The target, a PaaI family thioesterase, or possibly one domain of it, from Hyphomicrobiales: MGEQAAAAATTNFDPAAHGWKIMKNQGFSSLVGPMWAKRDGEGWRYAFLAEDKHENRQGAVHGGMLMTFADHAIGFVAWEAAGRRKCVTMQLENQFLAAVRHGDFVECDTEVVRAAKTVIFLRGVLKVKGKAVMAAHGIWKVIE

The starting design, a 68-residue minibinder: MSEEKRKEREELREEIIQLQQDYRDLIRRALKKAGNFDDVPLSDEDFKEIDRMAERLDKAFDKMFKLQ

The predicted pose of the binder on its target:
């Protein structure tokens, strides 16, 4: 427990003050949210602010929450790439790289690898202050 | 559904699963070659392989839909 850890524990980050807009969520997303969005060129960036409710018993953000966020964030990019047609996650593989803690602002950098007629190949990297904490790769199926 | 249509659907499902595994393998090879996770370059050959996977997936899903 060093000085940096103590400072991080007492610091409250406010995404709205940094140009992020809170997203309207429903269902499961509302339970684990909120999710934040920020304009990035012609697209959007997505993030969530880690809170106590996201933590496992060891005090780190649950791996399932990181996967849930990745599915939502990359899924919105897939939806846009599909011309706003309905998509479902067909495949999501990930590598957990570093722990995420309460107060961390987790951003997702997303890339469309290929968009085909009925499937979209995407990848994402979840980052905290520019450091990768999880990599994700997947396929979304267009169902509309 | 006839037995013939059932067997064809099963073969298509197996192909789709194989393509999912092929993509996983492609990504794992790229990650191993790159040595990091936040800048994983894909080669022109990787993209051609993904294009072929996408084409096969599109065809497989079209065929499965027509068997309903």
């Amino acid at each position: 427990m060093g000085e940096q850890a103590a400072a991080a524990a007492t610091t409250n980050f406010d995404p709205a003050a940094h140009g992020w807009k809170i997203m309207k969520n429903q269902g499961f997303s509302s339970l684990v949210g909120p999710m934040w969005a920020k304009r990035d060129g012609e697209g959007w960036r997505y993030a969530f602010l880690a809170e106590d409710k996201h933590e496992n018993r060891q005090g780190a953000v649950h791996g399932g929450m990181l996967m849930t966020f990745a599915d939502h964030a990359i899924g919105f990019v897939a939806w846009e790439a599909a011309g706003r047609r309905k998509c479902v996650t067909m495949q999501l593989e990930n590598q957990f790289l570093a722990a995420v803690r309460h107060g961390d602002f987790v951003e997702c950098d997303t890339e469309v690898v290929r968009a085909a007629k009925t499937v979209i190949f995407l990848r994402g990297v979840l980052k905290v202050k520019g450091k990768a904490v999880m990599a994700a790769h997947g396929i979304w199926k267009v169902i509309e | 559904m006839s037995e013939e249509k059932r067997k064809e659907r099963e073969e298509l499902r197996e192909e789709i699963i194989q393509l999912q595994q092929d993509y996983r393998d492609l990504i794992r090879r790229a990650l191993k070659k790159a040595g990091n996770f936040d800048d994983v370059p894909l080669s022109d050959e990787d993209f051609k392989e993904i294009d072929r996977m996408a084409e096969r997936l599109d065809k497989a899903f079209d065929k499965m839909f027509k068997l309903q």

The site lay mostly on the target's strands, where nonpolar Met90, Val119, Phe121 and Ile139 sat among polar and charged residues such as Gln91, Glu93, Arg114 and Arg123. The binder covered it with two helices and the loop between them. Below, residues numbered 90 or higher belong to the target, and lower ones to the binder. All structures and outcomes were computed, and none was measured.

Round 1 tried L31Y/A54G, and predicted affinity fell sharply as a result. Leu31 in the first helix had grazed the target's Gln95 and His137, while Ala54 in the second rested on Phe121. Tyrosine adds bulk and glycine can loosen a helix, but the variant could not be placed reliably, so the cause stayed unclear. The starting design remained the running best.

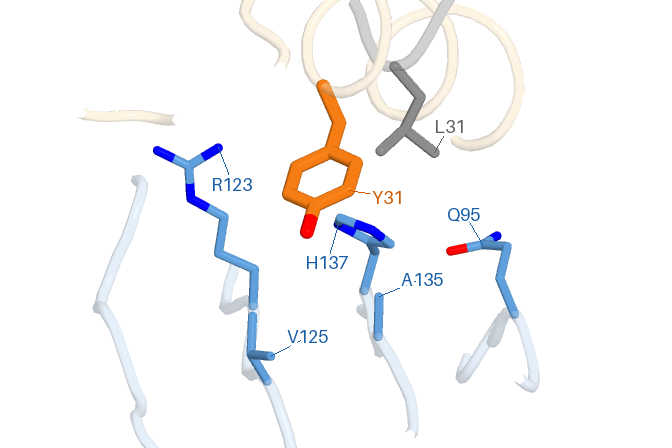
L31Y overlaid on the earlier pose near Gln95 and His137, with the old side chain gray, the new one orange and target residues blue. Only one of the repeated predictions is pictured each time, with dashes for its possible hydrogen bonds; the text goes by what most predictions agree on, which may be fewer bonds.

In round 2, P41K/F47L left the binder's modelled hold about as it was. Loop position 41 made no lasting contact as proline or lysine. In the second helix, Leu47 kept the phenylalanine's contact with the target's Arg114 but lost Val113, suggesting that the aromatic ring was dispensable. The pair was not kept.

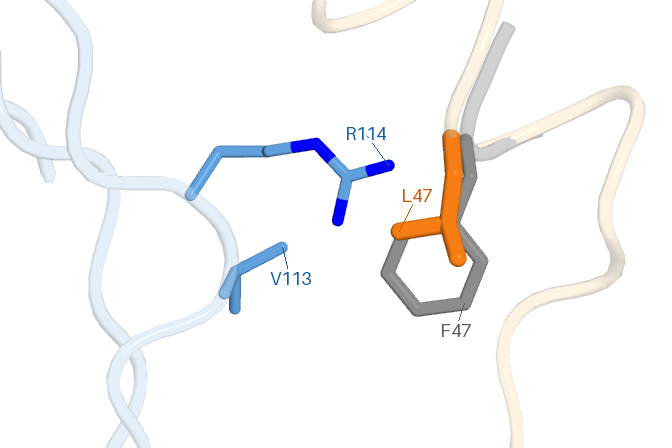
F47L beside the target's Val113 and Arg114.

With F37W/L42A in round 3, the complex was predicted to form far less readily. In the loop, Phe37 had lain against the target's Gln95 and Leu97, and Leu42 against Arg123. No trustworthy pose emerged. Tryptophan may have been too large, or alanine too small to support the loop.

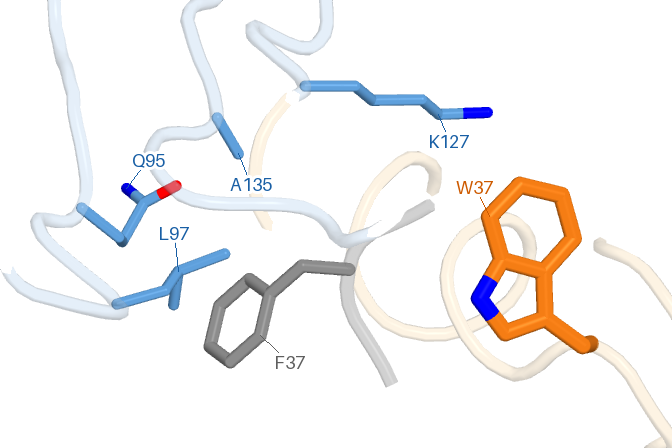
F37W overlaid on the earlier pose near the target's Gln95 and Leu97.

Round 4's I27M/F47L was an upgrade to predicted binding and became the running best. Met27 in the first helix lay on the target's His137, as isoleucine had, Leu47 touched Arg114, and Tyr23 gained a hydrogen bond to the backbone of Leu122. Since F47L had been part of a neutral pair, flexible methionine was a plausible contributor, though it was not tested alone.

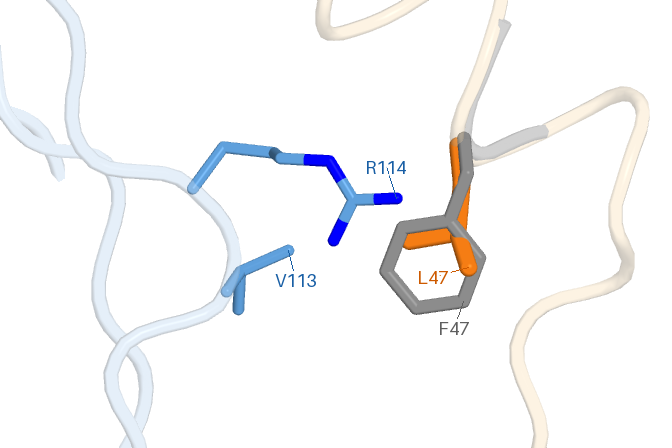
F47L with the target's Val113 and Arg114.

Round 5, Y23I/D58H, gave a binder likely far looser than the running best. Ile23 still met the target's Phe121 and Ile139 but, shorter and without a hydroxyl, lost Gly138 and the bond to Leu122. In the second helix, His58 kept a hydrogen bond to Thr118 but lost those to the backbone of Lys117 and Thr118. A carboxylate suits backbone amides well, so either loss could have mattered.

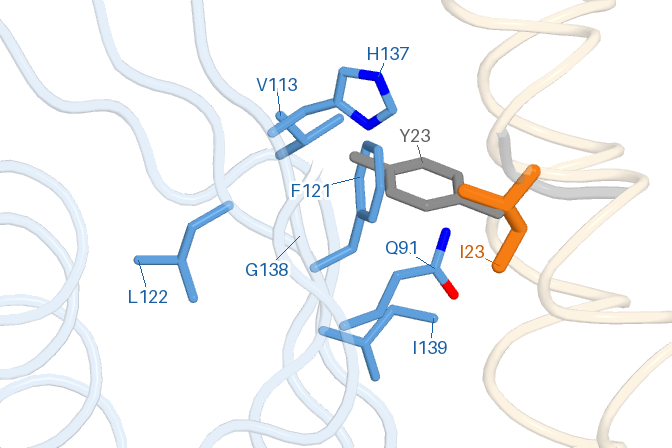
Y23I among the target's Phe121, Leu122, Gly138 and Ile139.

As a result of V40A/F61H in round 6, predicted affinity was neither gained nor lost. Loop residue 40 bonded to the target's Arg123 through its backbone, which alanine preserved. His61 gave up the phenylalanine's contacts with Met90 and Val119, stayed on Lys141 and hydrogen-bonded to Thr118, apparently an even trade. Neither edit was carried forward.

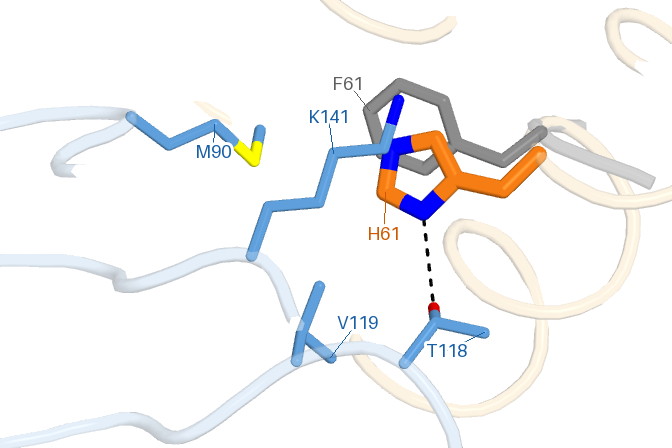
F61H near the target's Met90, Thr118, Val119 and Lys141.

In round 7, I16L/L47A left the modelled hold much looser. Position 16 only brushed the target's Met90 either way. Ala47 no longer reached Arg114, and the binder's Gln20 lost its hydrogen bond to the Met90 backbone. Position 47 probably needed enough length to cover the nonpolar stem of the arginine.

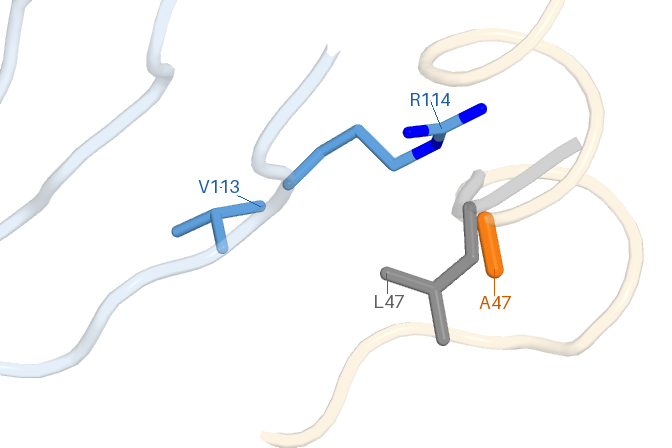
L47A opposite the target's Val113 and Arg114.

After I16M/M27Q in round 8, the complex was expected to form about as readily, and the running best stood. Met16 remained peripheral. Gln27, unbranched near the backbone like methionine, stayed on the target's His137 and added a hydrogen bond to Arg123. The loss of Gln20's bond to Met90 may have offset that gain.

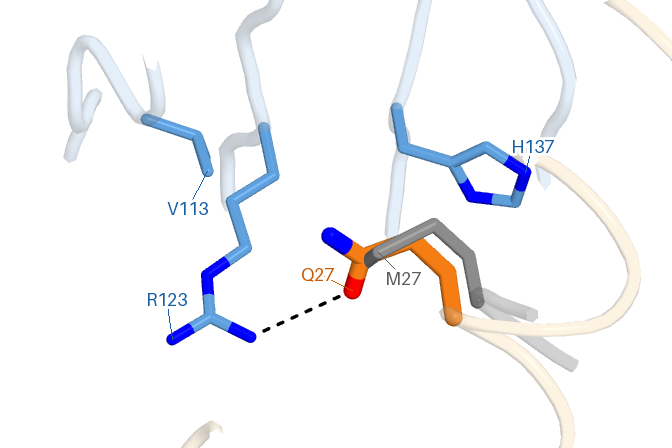
M27Q near the target's Arg123 and His137.

Round 9's Q20I/F37P was a downgrade to predicted binding. Gln20 in the first helix had hydrogen-bonded to the backbone of the target's Met90. Isoleucine reached Ile139, but its side chain could make no such bond. Pro37 kept Leu97 and lost Ala135, so both edits gave something up.

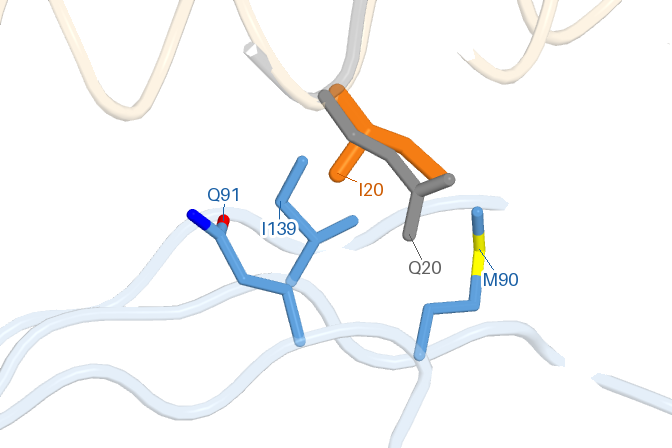
Q20I beside the target's Met90, Gln91 and Ile139.

Round 10, M27L/L47I, produced a likely looser binder. Both residues kept their target partners, His137 and Arg114. Elsewhere Tyr23 lost its bond to Leu122, and the salt bridge to Glu93 passed from Arg28 to Arg24. The contacts explained little, though the altered branching may have fitted less well.

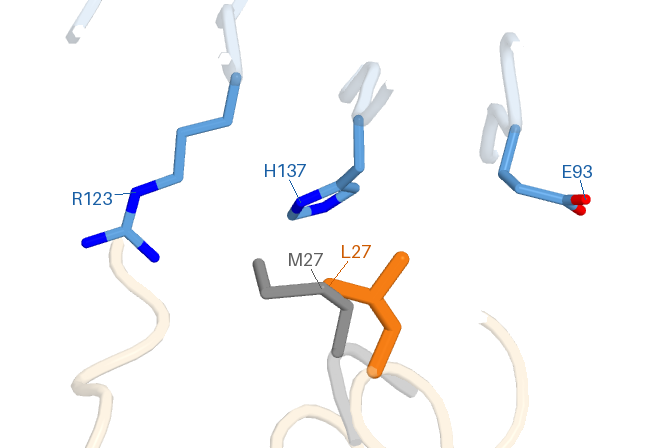
M27L near the target's Glu93, Arg123 and His137.

Predicted affinity dropped as a result of D38Y/L47I in round 11. Loop residue 38 exchanged a salt bridge with the target's Lys127 for contact with Val125 and Ala132. Ile47 left Arg114 and merely skimmed Val113. Isoleucine at 47 had now appeared in two losing pairs, hinting that a branch next to the backbone suited this helical position poorly.

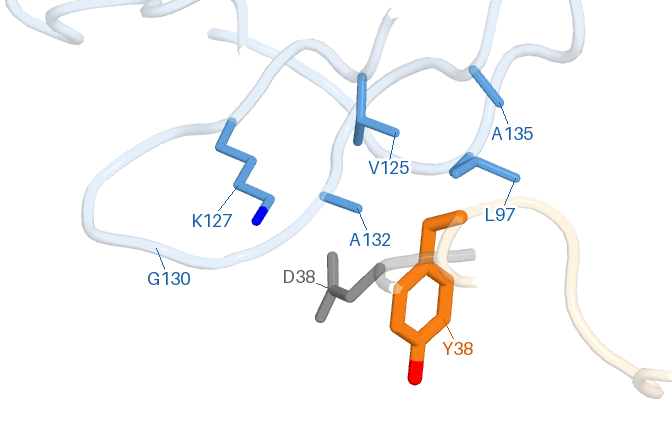
D38Y near the target's Val125, Lys127 and Ala132.

In round 12, F37P/M53I left the modelled hold tighter and became the running best. In the second helix, Ile53 settled against the target's Phe121, which methionine had hardly reached. Pro37 kept Leu97 and may have stiffened the loop, while Gln20 gained a hydrogen bond to Gln91. Tyr23 lost its bond to Leu122, so that bond seemed optional. Proline's presence here also cast suspicion on Q20I in round 9.

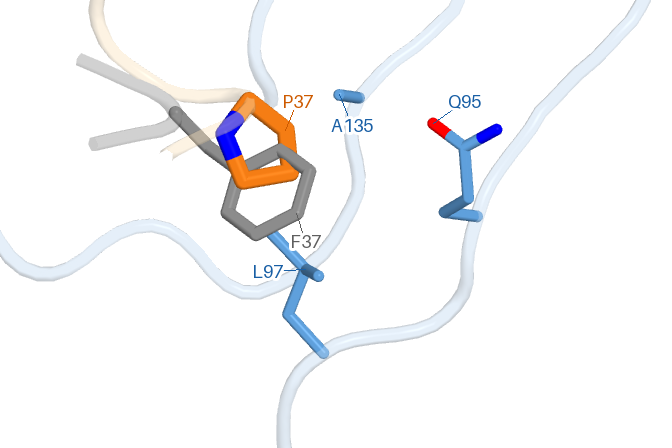
F37P beside the target's Gln95, Leu97 and Ala135.

With V40I/A54V in round 13, the complex was predicted to form much less readily. Ile40 preserved the backbone bond to the target's Arg123. Val54 touched Arg114 as well as Phe121, but Leu47 lost Arg114, Ile50 lost Phe121 and Asp58 lost its bond to Lys117. The bulkier valine may have wedged the second helix away from the surface.

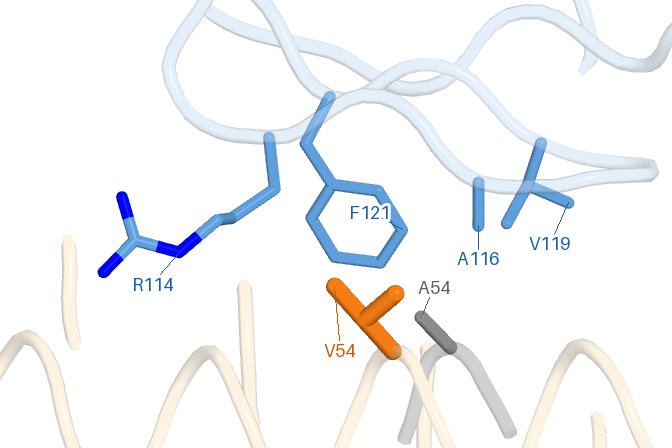
A54V near the target's Arg114 and Phe121.

Round 14's Q20M/Y23H was neutral for predicted binding and was not kept. Met20 stayed on the target's Met90 but lost glutamine's side-chain hydrogen bonds. His23 kept a ring against Phe121, Gly138 and Ile139 and formed its own bond to Gln91, perhaps making up for the loss.

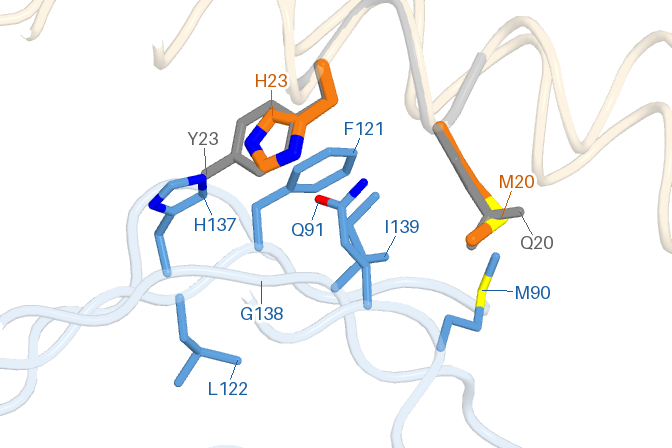
Y23H and Q20M near the target's Met90, Gln91, Phe121 and Ile139.

Round 15, D38A/A54G, yielded a likely tighter binder and a new running best. Ala38 contacted the target's Val125 where aspartate had met Ala132, and Leu31 and Pro37 both gained Gln95. Gly54 only grazed Ala116, Val119 and Phe121, possibly letting the helix sit closer. Neither edit was isolated, but glycine's acceptance here made L31Y the likelier problem in round 1.

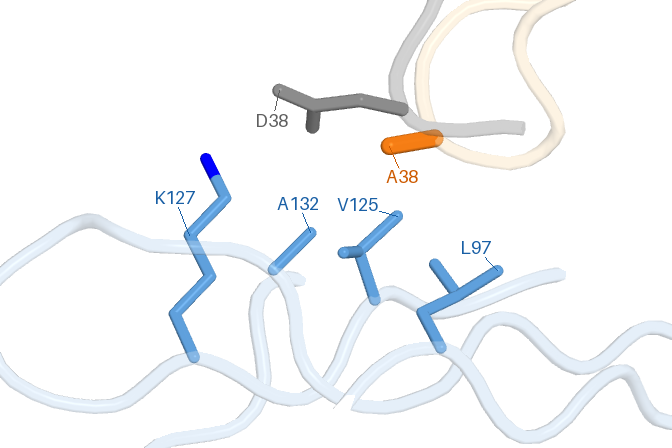
D38A near the target's Val125 and Ala132.

As a result of Q20W/L57D in round 16, predicted affinity declined. Trp20 lay on the target's Met90 and Ile139 without any of glutamine's hydrogen bonds. In the second helix, Asp57 formed a salt bridge with Lys141 but put a charge beside Val119, and Phe61 lost Met90 and Val119. The new ion pair apparently could not repay these costs.

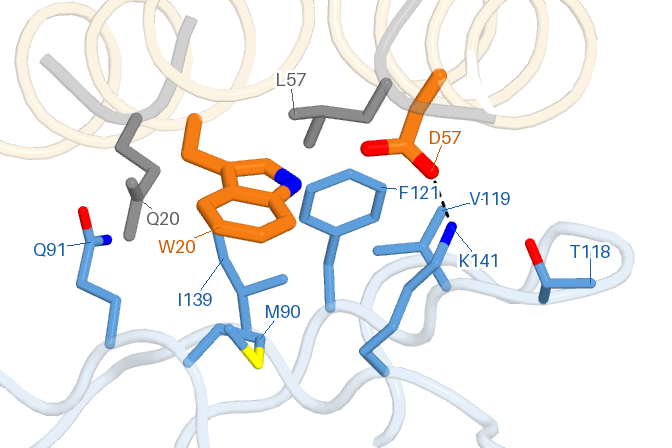
Q20W and L57D near the target's Met90, Val119, Ile139 and Lys141.

In round 17, P37S/E55D left the modelled hold far looser. Ser37 lost proline's contacts with the target's Gln95 and Leu97. Position 55 in the second helix gave up only a faint touch on Ala116, so the small, polar serine in the loop seemed the likelier cause.

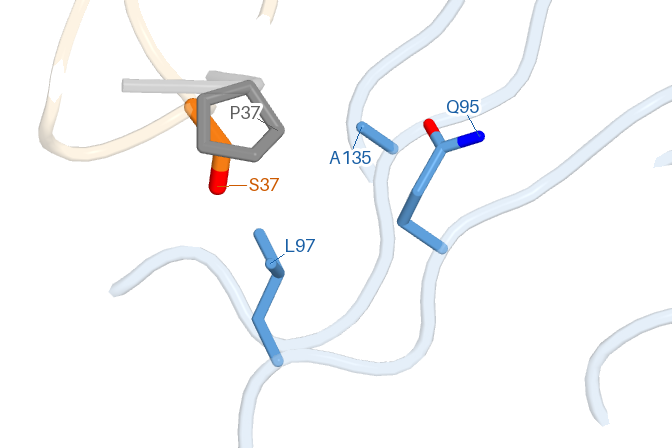
P37S near the target's Gln95 and Leu97.

After P37D/L57M in round 18, the complex was expected to form less readily. Met57 extended from the target's Val119 to Met90, Phe121 and Ile139, but Asp37, like serine, found no stable partner. Wider contact along the helix apparently did not compensate for losing the loop's nonpolar anchor.

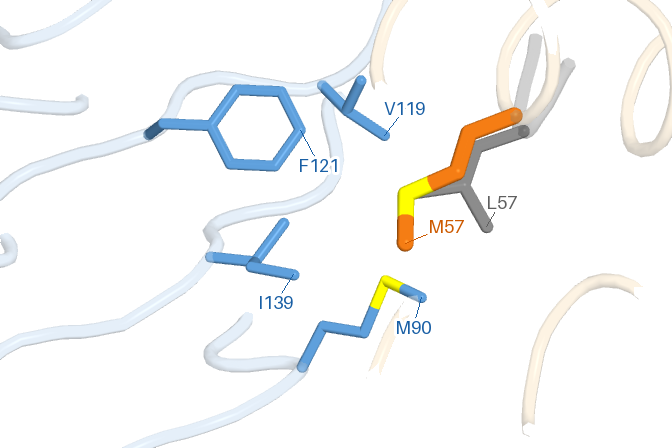
L57M among the target's Met90, Val119, Phe121 and Ile139.

The best design overall came from round 15 and carried I27M/F37P/D38A/F47L/M53I/A54G. It had a confidently modelled interface and was predicted to bind far better than the start.

Its sequence: MSEEKRKEREELREEIIQLQQDYRDLMRRALKKAGNPADVPLSDEDLKEIDRIGERLDKAFDKMFKLQ

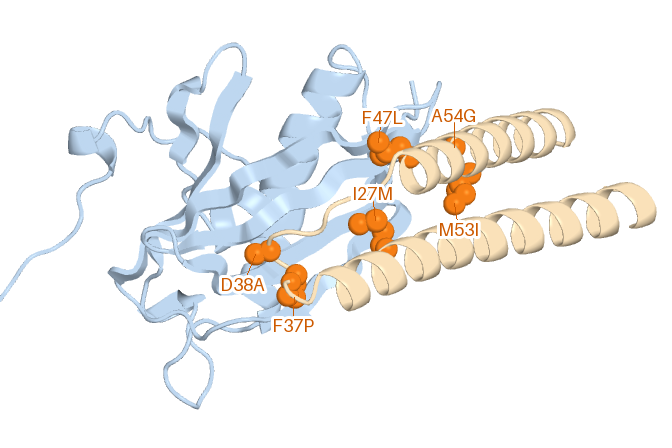
The whole final complex, with the target pale blue, the binder pale orange and side chains that differ from the start as orange spheres.

For this target, the predictions favored nonpolar cover over Phe121 and its neighbors, bordered by polar contacts, although paired edits left each preference an inference. On the binder's first helix, they favored Gln20 bonding to the target's Met90 and Gln91, a ring at 23 over Phe121 and Ile139, and methionine or glutamine at 27 against His137, with Arg24 pairing with Glu93. In the loop, they favored a nonpolar residue such as proline at 37 on Leu97, alanine at 38, and the backbone bond from 40 to Arg123, with Leu42 alongside.

On the second helix, the favored arrangement placed Leu47 and Asp51 against the target's Arg114, Ile50 and Ile53 on Phe121, glycine or alanine at 54, Leu57 and Phe61 on Val119, and Asp58 at the backbone of Lys117 and Thr118. The predictions argued against isoleucine or tryptophan at 20, tyrosine at 31, serine or aspartate at 37, alanine or isoleucine at 47, valine at 54 and aspartate at 57.